Substitutions in an antibody against an Acinetobacter DUF4054 protein

The target was a DUF4054 domain-containing protein from Acinetobacter: MNQESIMKVYEVGAFEKYEEGFHAFYRTLDKAKALRLCEKVQEHMLKIPKIDLSASDEEYKAHMEVCALTDKEFKNSTGVDLSLSDYANGFYEIQVHGFDLD

The starting antibody Fv, with each chain numbered sequentially, was: VH: QVQLVQSGGEVKKPGASVKVSCKASGYIFTFSLISWVRQAPGQGLEWMGWISAESGITKYAQKVQGRVSMTIDTHTSTANMELRSLRSDDTAVYYCAKSRIYYGTPPVSEPLDVWGQGTTVTVSS VL: DVVMTQSPLSLPVTLGQPASISCRSSQSLQVSSGNIYLSWFQQRPGQSPRRLIYKGSNRDSGVPDRFSGSGSGTDFTLKISRVEAEDVGVYYCMQSLLLKFTFGGGTKVEIK

Co-folded model of the target and the binder:
């Protein structure tokens, strides 16, 4: 039997460990690209400084500008639009999931 | 199942205070913002403020400035809202509603996903 | 502060026909990555509000697929592809991009 006819799809996504589980934001047939994207997400998430709900309007505005710049740099590097601040709070783990496409 | 259950309706005179409670169940209470939203008869929804169940940090709408206090009791998974110096135009249904928050990281992308049943407060002169 | 403007204020519709509700914000609710911080709520007569849509277009669990959200920047639309009797009520948009939330004024959907 020829195994070459079975294609795999790879999802890159965020796993939320308390309630929602895995939420995919990218799909590809290319495993290596999925793994590289996962690493790039993790690297760029580290560039987003922590902010909390006590922030002043000025602090919040400055934080939004950093998030926008980081997302732009991520898109320039990867070609993927992603709001990294959605995942940067430490409740998410970025994962790659593979499954067969029939 | 996720629920927010509010205290019963109240009738008050002008100048009095009212406290409305909101008891949460079925989810991790400390990972939420609890918003208070009111609706005067025949009117739209008015956001009054929120409180972080984790930290107790509050933000209040300017319109209720100086008259509102929001508190959290983590032991009972209960949020409380007190409105002081009541006026007749404070007559409304008061709702609590929760948002998931990603540990103090605004903005909130999934706000007000579960609502309480509402508490009618009537202020009559 | 952000101003949220809905139109129309009242929307009489025929059963089985589409309905369209507009929401406009005084500033963009879309960040540079494309994420949208606009939600839609339904309030049936005598009931608490219920969220239908978040992030501009994501349907909540249990919301029928006849409801769809669209739009970008400052202009957003809620559509009901075929209105049913249970869809009677008031619909609100709300922004959560800022630390303080803001509702639109509401759109009353009625069966004519």
């Amino acid at each position: 039997m020829n195994q070459e006819s079975i294609m795999k799809v790879y999802e890159v996504g965020a796993f939320e460990k308390y309630e929602e589980g895995f939420h995919a934001f990218y799909r590809t047939l290319d495993k290596a690209k999925a793994l590289r994207l996962c690493e790039k997400v993790q690297e760029h998430m580290l560039k987003i400084p922590k902010i909390d709900l006590s922030a002043s309007d000025e602090e919040y505005k400055a934080h939004m500008e950093v998030c926008a710049l980081t997302d732009k740099e991520f898109k320039n590097s990867t070609g993927v639009d992603l709001s990294l601040s959605d995942y940067a709070n430490g409740f998410y783990e970025i994962q790659v999931h593979g499954f067969d496409l029939d | 199942q996720v629920q927010l259950v509010q205290s019963g309706g109240e009738v008050k005179k002008p100048g009095a205070s009212v406290k409305v409670s909101c008891k949460a169940s079925g989810y991790i209470f400390t990972f939420s913002l609890i918003s208070w939203v009111r609706q005067a008869p025949g009117q739209g929804l008015e956001w009054m403020g929120w409180i972080s169940a984790e930290s107790g940090i509050t933000k209040y709408a300017q319109k209720v400035q100086g008259r509102v206090s929001m508190t959290i009791d983590t032991h009972t998974s209960t949020a409380n809202m007190e409105l002081r110096s009541l006026r007749s135009d404070d007559t409304a249904v008061y709702y609590c509603a929760k948002s998931r928050i990603y540990y103090g990281t605004p903005p909130v992308s999934e706000p007000l996903d579960v609502w309480g049943q509402g508490t009618t407060v009537t202020v009559s002169s | 502060d952000v101003v949220m403007t809905q139109s129309p204020l009242s929307l009489p519709v025929t059963l089985g026909q589409p309905a369209s509700i507009s929401c406009r914000s005084s500033q963009s609710l879309q960040v540079s990555s494309g994420n949208i911080y606009l939600s839609w709520f339904q309030q049936r007569p005598g009931q608490s509000p219920r969220r239908l849509i978040y992030k501009g277009s994501n349907r909540d669990s249990g919301v029928p697929d006849r409801f769809s959200g669209s739009g970008s920047g400052t202009d957003f639309t809620l559509k009901i592809s075929r209105v049913e009797a249970e869809d009677v009520g008031v619909y609100y948009c709300m922004q959560s991009l800022l630390l303080k939330f803001t509702f639109g004024g509401g759109t009353k959907v009625e069966i004519k």

All structures here, and all gains, losses and neutral effects, are computational estimates rather than measurements.

The first variant made two heavy-chain substitutions, T to G at position 105 and P to L at 107. Per the model, binding moved neither up nor down. Position 105 only grazed the target either way. Heavy-chain P107 had brushed target Y60, whereas leucine packed against target I51 and Y60 and hydrogen-bonded to Y60 through its backbone. The added contact brought no net benefit, and the starting design remained the parent sequence.

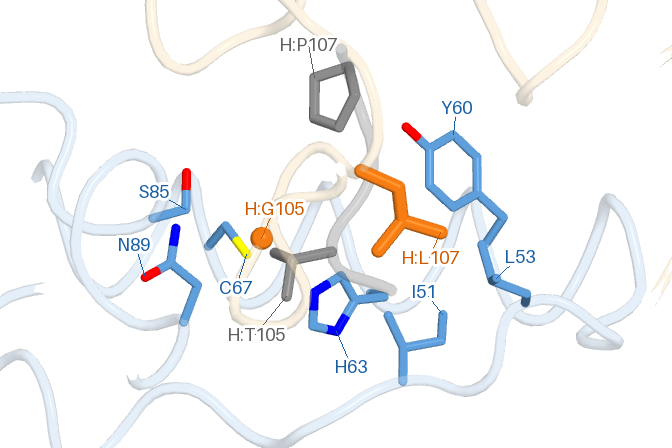
Heavy-chain T105G and P107L near target I51, Y60 and C67, with old side chains gray, new ones orange and target residues blue. Only one of the repeated predictions is pictured each time, with dashes for its possible hydrogen bonds; the description keeps to bonds found in a majority of the models.

Next came heavy-chain F to I at position 31 and Y to A at 102. The prediction suggested no real change in affinity. Isoleucine lay against target Y18 and F91 as phenylalanine had, while position 102 traded target N89 for F91. Neither binder ring seemed essential, but the pair was not kept.

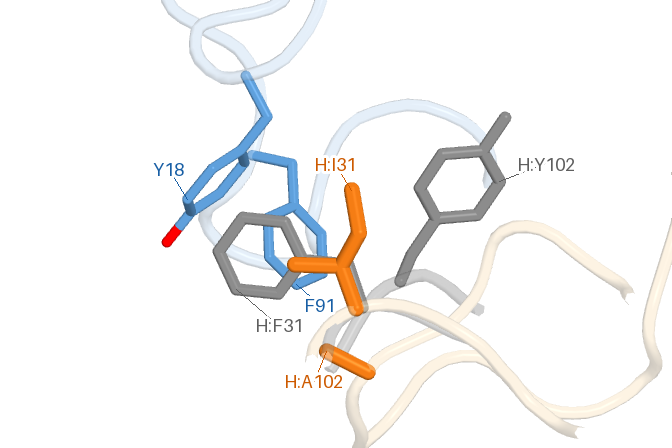
Heavy-chain F31I and Y102A beside target Y18 and F91, with the old binder overlaid on the new pose.

With light-chain S to R at position 32 and L to V at 99, the binder was predicted to hold the target about as firmly. Serine had hardly reached target A68, but the long, positive arginine packed against it and formed a salt bridge with target D81. Valine kept leucine's contact with target Y60 and added D57. However, the pose shifted and heavy-chain contacts with target I51, L53 and F91 were lost, perhaps cancelling the gains. The parent sequence stayed.

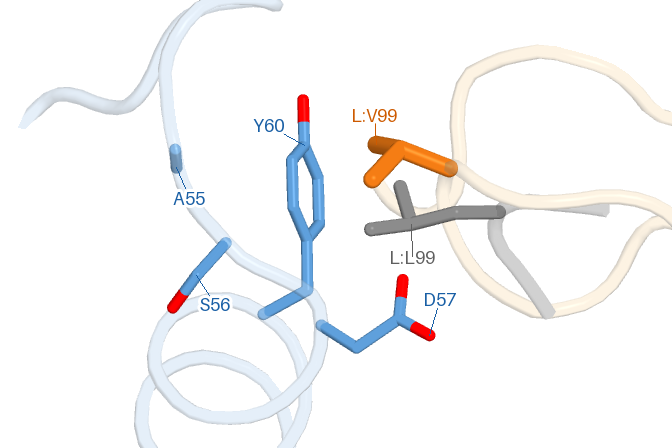
Light-chain L99V near target D57 and Y60.

In the variant with heavy-chain I to L at position 57 and G to H at 104, the modelled interaction was preserved. Leucine covered target L53 and S54 just as its isomer had. Histidine packed against target K50, where glycine had only skimmed residues 51 to 53. There was evidently room for a side chain, but neither substitution was retained.

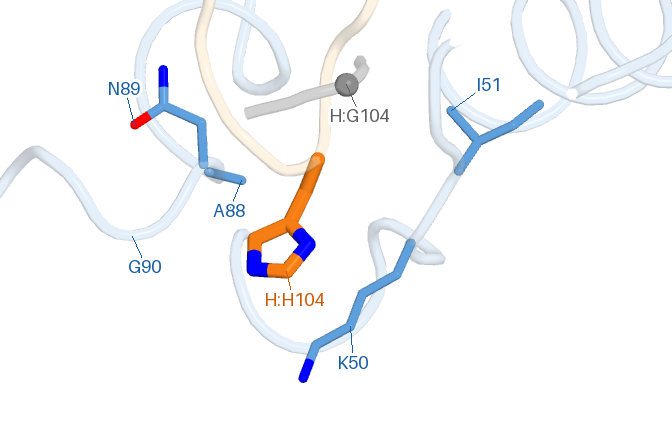
Heavy-chain G104H near target K50 and I51, with the old binder overlaid on the new pose.

Another variant combined heavy-chain I to L at position 28, W to M at 50 and I to P at 101 with light-chain L to I at 97. Computed binding moved upward, and this became the parent sequence. Heavy-chain L28 stayed on target Y18 and added a backbone hydrogen bond to target E19, while flexible M50 took over tryptophan's contact with target L53. Heavy-chain P101 left L53, and light-chain position 97 lost its backbone hydrogen bond to target Y60.

The pose also shifted, bringing heavy-chain I57 onto target D52 and heavy-chain K59 onto L53. Proline may have helped by stiffening CDR-H3, the third heavy-chain binding loop, but no single substitution could be credited.

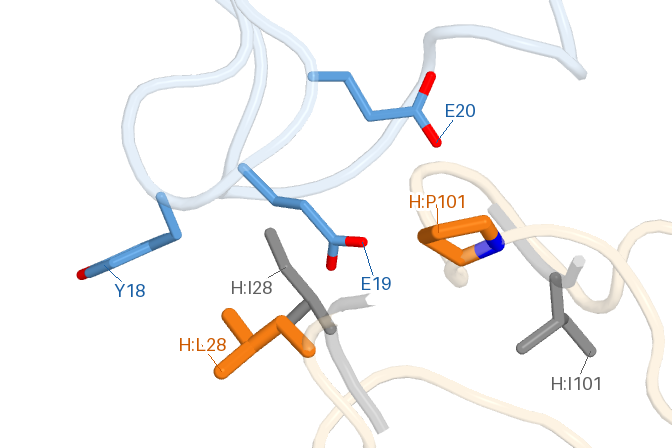
Heavy-chain I28L and I101P near target Y18, E19 and E20, with the old binder overlaid on the new pose.

Heavy-chain L to V at position 28 and E to T at 54 came out as probably neutral for predicted affinity. The shorter valine packed against target E19 but gave up Y18 and the backbone hydrogen bond. Threonine reached target F91, where glutamate had no steady partner. This looked like an even trade, and it was not carried forward.

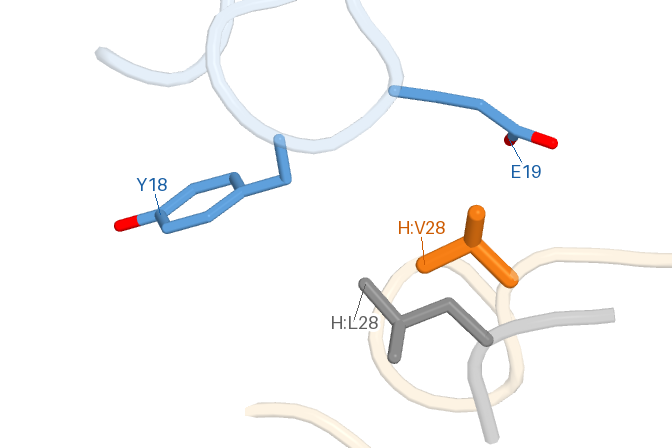
Heavy-chain L28V beside target Y18 and E19.

With heavy-chain R to E at position 100 and light-chain I to V at 97, the binder was expected to hold the target less firmly. Arginine had formed a salt bridge with target D86 in the parent sequence, while glutamate found no lasting contact. Valine restored the backbone hydrogen bond to target Y60. Reversing a positive charge beside an acidic surface was the likelier cost, though it was not tested alone. Both were dropped.

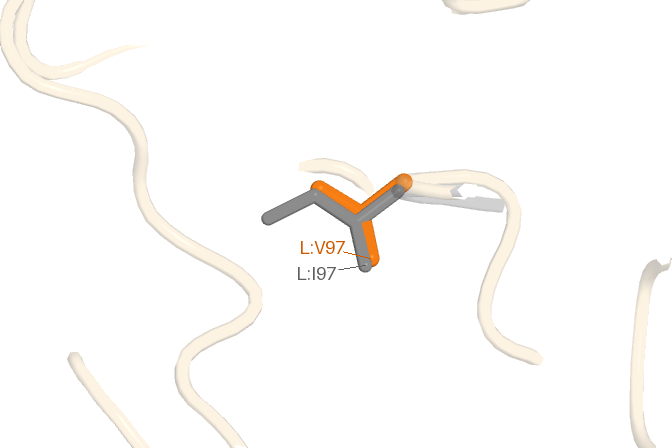
Light-chain I97V, with the old binder overlaid on the new pose and no target residue close enough to draw.

In the variant with heavy-chain Y to N at position 102 and light-chain L to E at 98, the predicted interaction was strengthened. Tyrosine had only brushed target N89 and F91, whereas asparagine packed against target E19 and hydrogen-bonded to it, a natural pairing of amide and carboxylate. Light-chain position 98 gave up packing on target K61 and made little contact. The new hydrogen bond was a plausible contributor, and both substitutions entered the parent sequence.

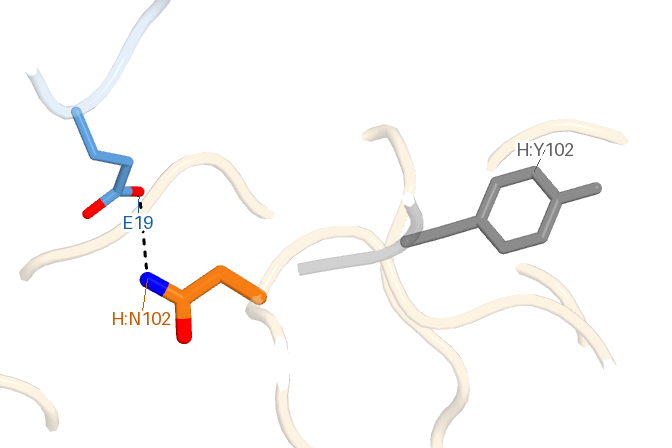
Heavy-chain Y102N beside target E19, with the old binder overlaid on the new pose.

After heavy-chain M to W at position 50 and P to A at 106, modelled binding fell sharply, and the pair was rejected. Methionine had rested on target L53, and proline on L53 and Y60. The variant could not be placed reliably, so its contacts were unknown. Since the starting design had accommodated tryptophan, suspicion fell on losing proline's rigid, nonpolar ring, although tryptophan may also have fitted the shifted pose poorly.

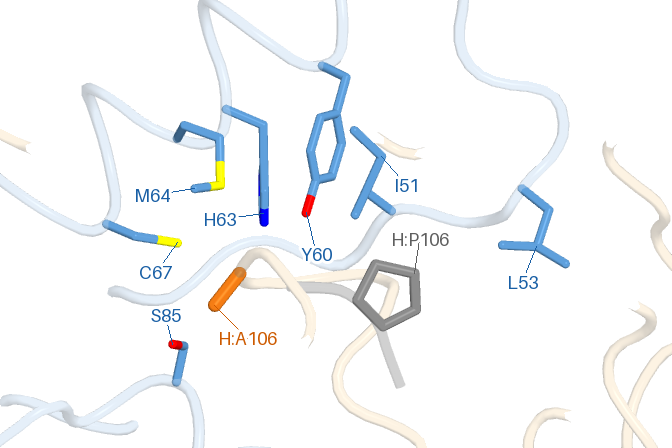
Heavy-chain P106A near target I51, L53 and Y60, with the variant overlaid on the earlier pose.

Heavy-chain Y to N at position 103 and E to K at 110 pointed to a gain in predicted affinity. Tyrosine had packed against target E16, E19 and F91, while asparagine hydrogen-bonded to the backbone of target A88. Glutamate had sat close to the like-charged target D86. Lysine scarcely touched that residue, so any benefit there probably came from relieving repulsion. Elsewhere, heavy-chain V2 reached target E19, heavy-chain L28 met target F91, and heavy-chain E54 formed a salt bridge with target K50. This became the parent sequence.

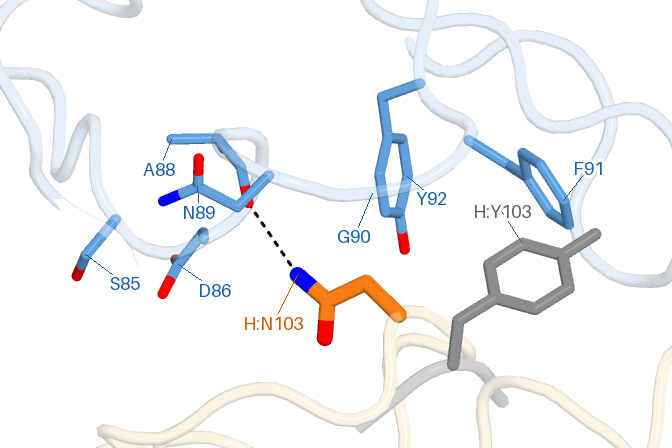
Heavy-chain Y103N near target A88, N89 and F91.

With heavy-chain L to N at position 33 and S to P at 52, the binder was predicted to hold the target far less firmly. Both original residues had lightly touched target L53. Asparagine lost that contact, while proline packed more closely. The pose shifted, separating heavy-chain L28, E54 and K59 from interactions with target F91, K50 and the L53 backbone, respectively. The original residues may have supported the loops' shape, and they were kept.

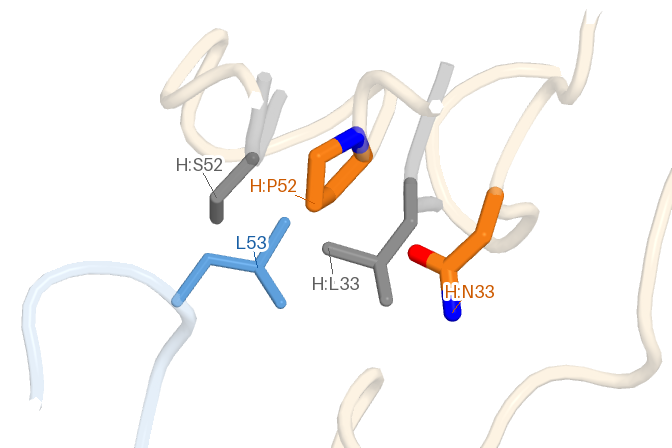
Heavy-chain L33N and S52P beside target L53.

In the variant with heavy-chain I to M at position 57 and K to R at 110, the computed interaction was essentially unchanged. Methionine kept target D52 but lost isoleucine's contacts with L53 and S54. Arginine formed a salt bridge with target E20, which lysine had not. Lost packing may have offset the new charge pair, and the parent sequence stood.

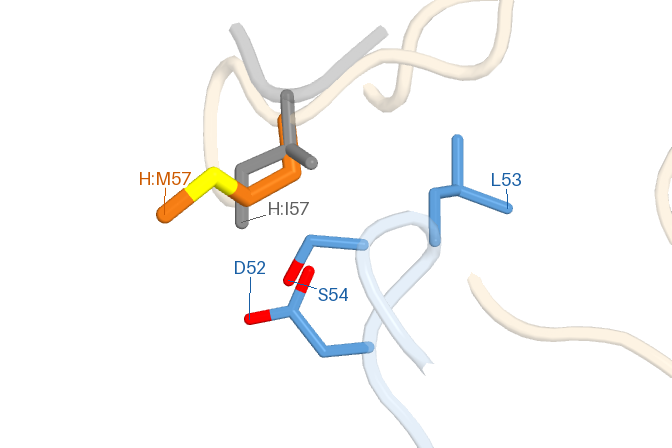
Heavy-chain I57M near target D52, L53 and S54.

The following variant changed heavy-chain G to V at position 26, S to Y at 52, I to K at 57 and S to K at 109. Per the model, binding dropped steeply. K57 formed a salt bridge with target D52 but abandoned L53 and S54, and K109 replaced a hydrogen bond to target D86 with a salt bridge. V26 lost glycine's faint contact with target Y18, and bulky Y52 merely grazed target L53 and F91. The pose shifted, and the contacts gained alongside N103 and K110 disappeared. New salt bridges apparently could not compensate, and the variant was discarded.

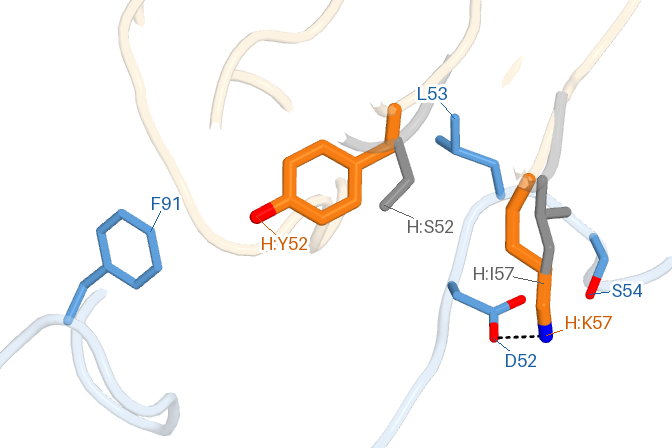
Heavy-chain I57K and S52Y near target D52, L53, S54 and F91.

Heavy-chain I to S at position 51, S to R at 52 and R to Y at 100, with light-chain V to P at 31, signalled a loss of predicted affinity. Heavy-chain positions 51 and 52 still just touched target L53. Tyrosine exchanged arginine's salt bridge with target E20 for hydrogen bonds to target E16 and H23, and light-chain position 31 moved from target A68 to M64. The pose shifted, also breaking salt bridges to target E19 and K50. Weaker charge pairing was a possible cause, and nothing was kept.

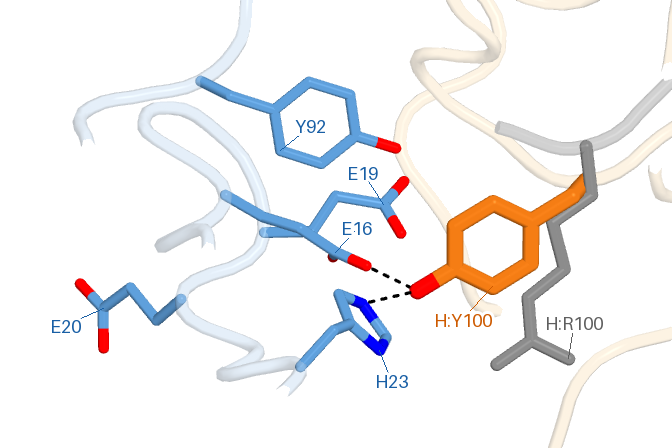
Heavy-chain R100Y near target E16, E20 and H23.

With heavy-chain I to Y at position 51, K to D at 59, P to N at 107 and D to I at 113, the binder's expected hold on the target was much weaker, and the variant was set aside. No dependable pose emerged. In the parent sequence, K59 had hydrogen-bonded to the backbone of target L53 and A55, a donor role aspartate cannot fill, and P107 had packed against target M64, C67 and S85. I51 had made little contact, and D113 had sat near the like-charged target E19. Losing K59 or P107 could have been costly, but the effects were inseparable.

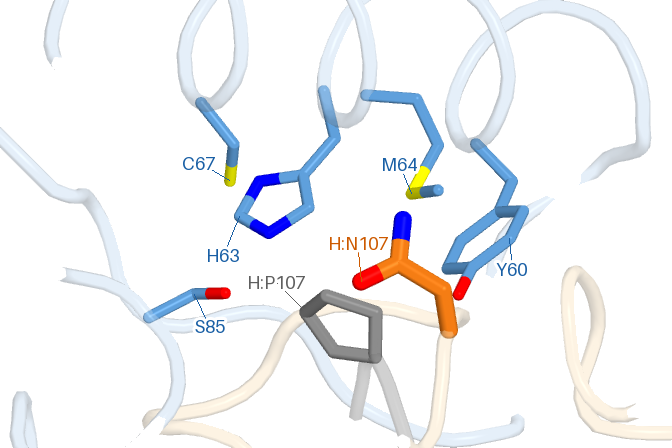
Heavy-chain P107N near target M64, C67 and S85, with the variant overlaid on the earlier pose.

One variant joined heavy-chain P to I at position 101 with light-chain S to A at 33, Y to F at 37 and L to R at 99. The modelled interaction was weakened. Heavy-chain position 101 lost target Y92, light-chain position 37 lost target M64, and light-chain position 33 moved from target A68 to D81. Arginine kept leucine's packing, formed a salt bridge with target D57 and hydrogen-bonded to the backbone of target L53 and A55. Heavy-chain K59 lost its own bond to L53, so arginine may partly have displaced an existing interaction. The parent sequence was retained.

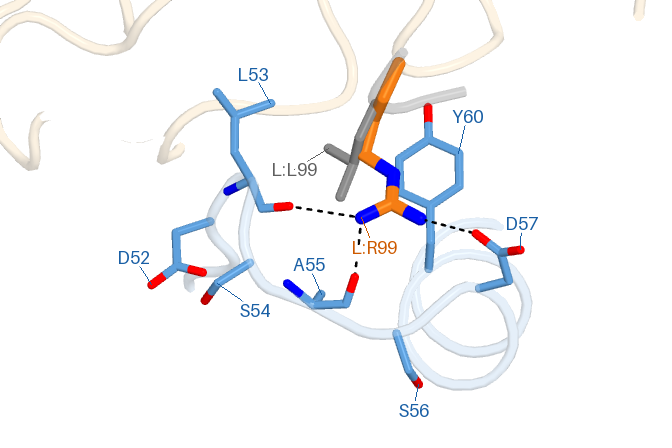
Light-chain L99R near target L53, A55, D57 and Y60.

After light-chain Y to W at position 37 and I to L at 97, computed binding moved downward. Tryptophan packed on target M64 as tyrosine had, and leucine regained the backbone hydrogen bond to target Y60, while light-chain S32 lost a hydrogen bond to target K72. These small changes did not clearly explain the decline, and the pair was dropped.

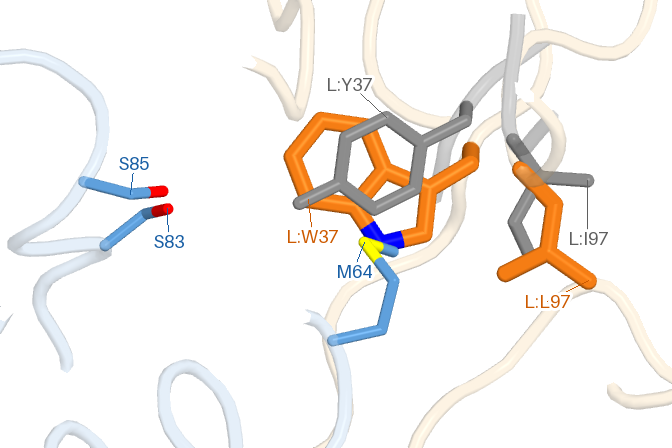
Light-chain Y37W and I97L near target M64, S83 and S85.

The best design was therefore the parent sequence carrying heavy-chain I28L, W50M, I101P, Y102N, Y103N and E110K with light-chain L97I and L98E. It had a confidently modelled interface and was predicted to bind far better than the start.

Its sequence was: VH: QVQLVQSGGEVKKPGASVKVSCKASGYLFTFSLISWVRQAPGQGLEWMGMISAESGITKYAQKVQGRVSMTIDTHTSTANMELRSLRSDDTAVYYCAKSRPNNGTPPVSKPLDVWGQGTTVTVSS VL: DVVMTQSPLSLPVTLGQPASISCRSSQSLQVSSGNIYLSWFQQRPGQSPRRLIYKGSNRDSGVPDRFSGSGSGTDFTLKISRVEAEDVGVYYCMQSIELKFTFGGGTKVEIK

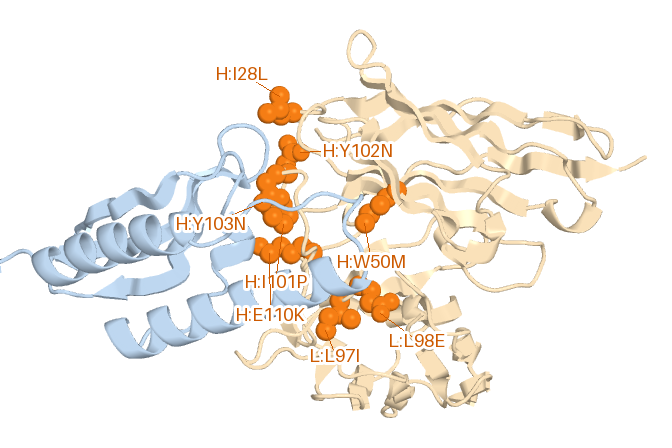
The whole final complex, with the target pale blue, the binder pale orange and side chains that differ from the start as orange spheres.

The predictions favored nonpolar cover for target I51, L53, Y60 and M64, shared among heavy-chain M50, I57, P106 and P107 and light-chain Y37 and L99. Target Y18, F91 and Y92 formed another packing site, served by heavy-chain L28, F31 and P101. The acidic target residues E19, E20 and D86 suited positive or hydrogen-bonding partners, including heavy-chain K98, R100 and S109 and light-chain K55. Heavy-chain K59 and N103 supplied hydrogen bonds to the target backbone, and heavy-chain E54 paired with target K50.

Because substitutions came in groups, the cautions are inferences. The predictions favored keeping heavy-chain position 52 a serine, position 106 a proline and positions 59 and 100 positive, avoiding negative charge at heavy-chain position 110, and preserving light-chain Y37. Extra salt bridges offered no predicted advantage when they came with lost packing or a disturbed pose.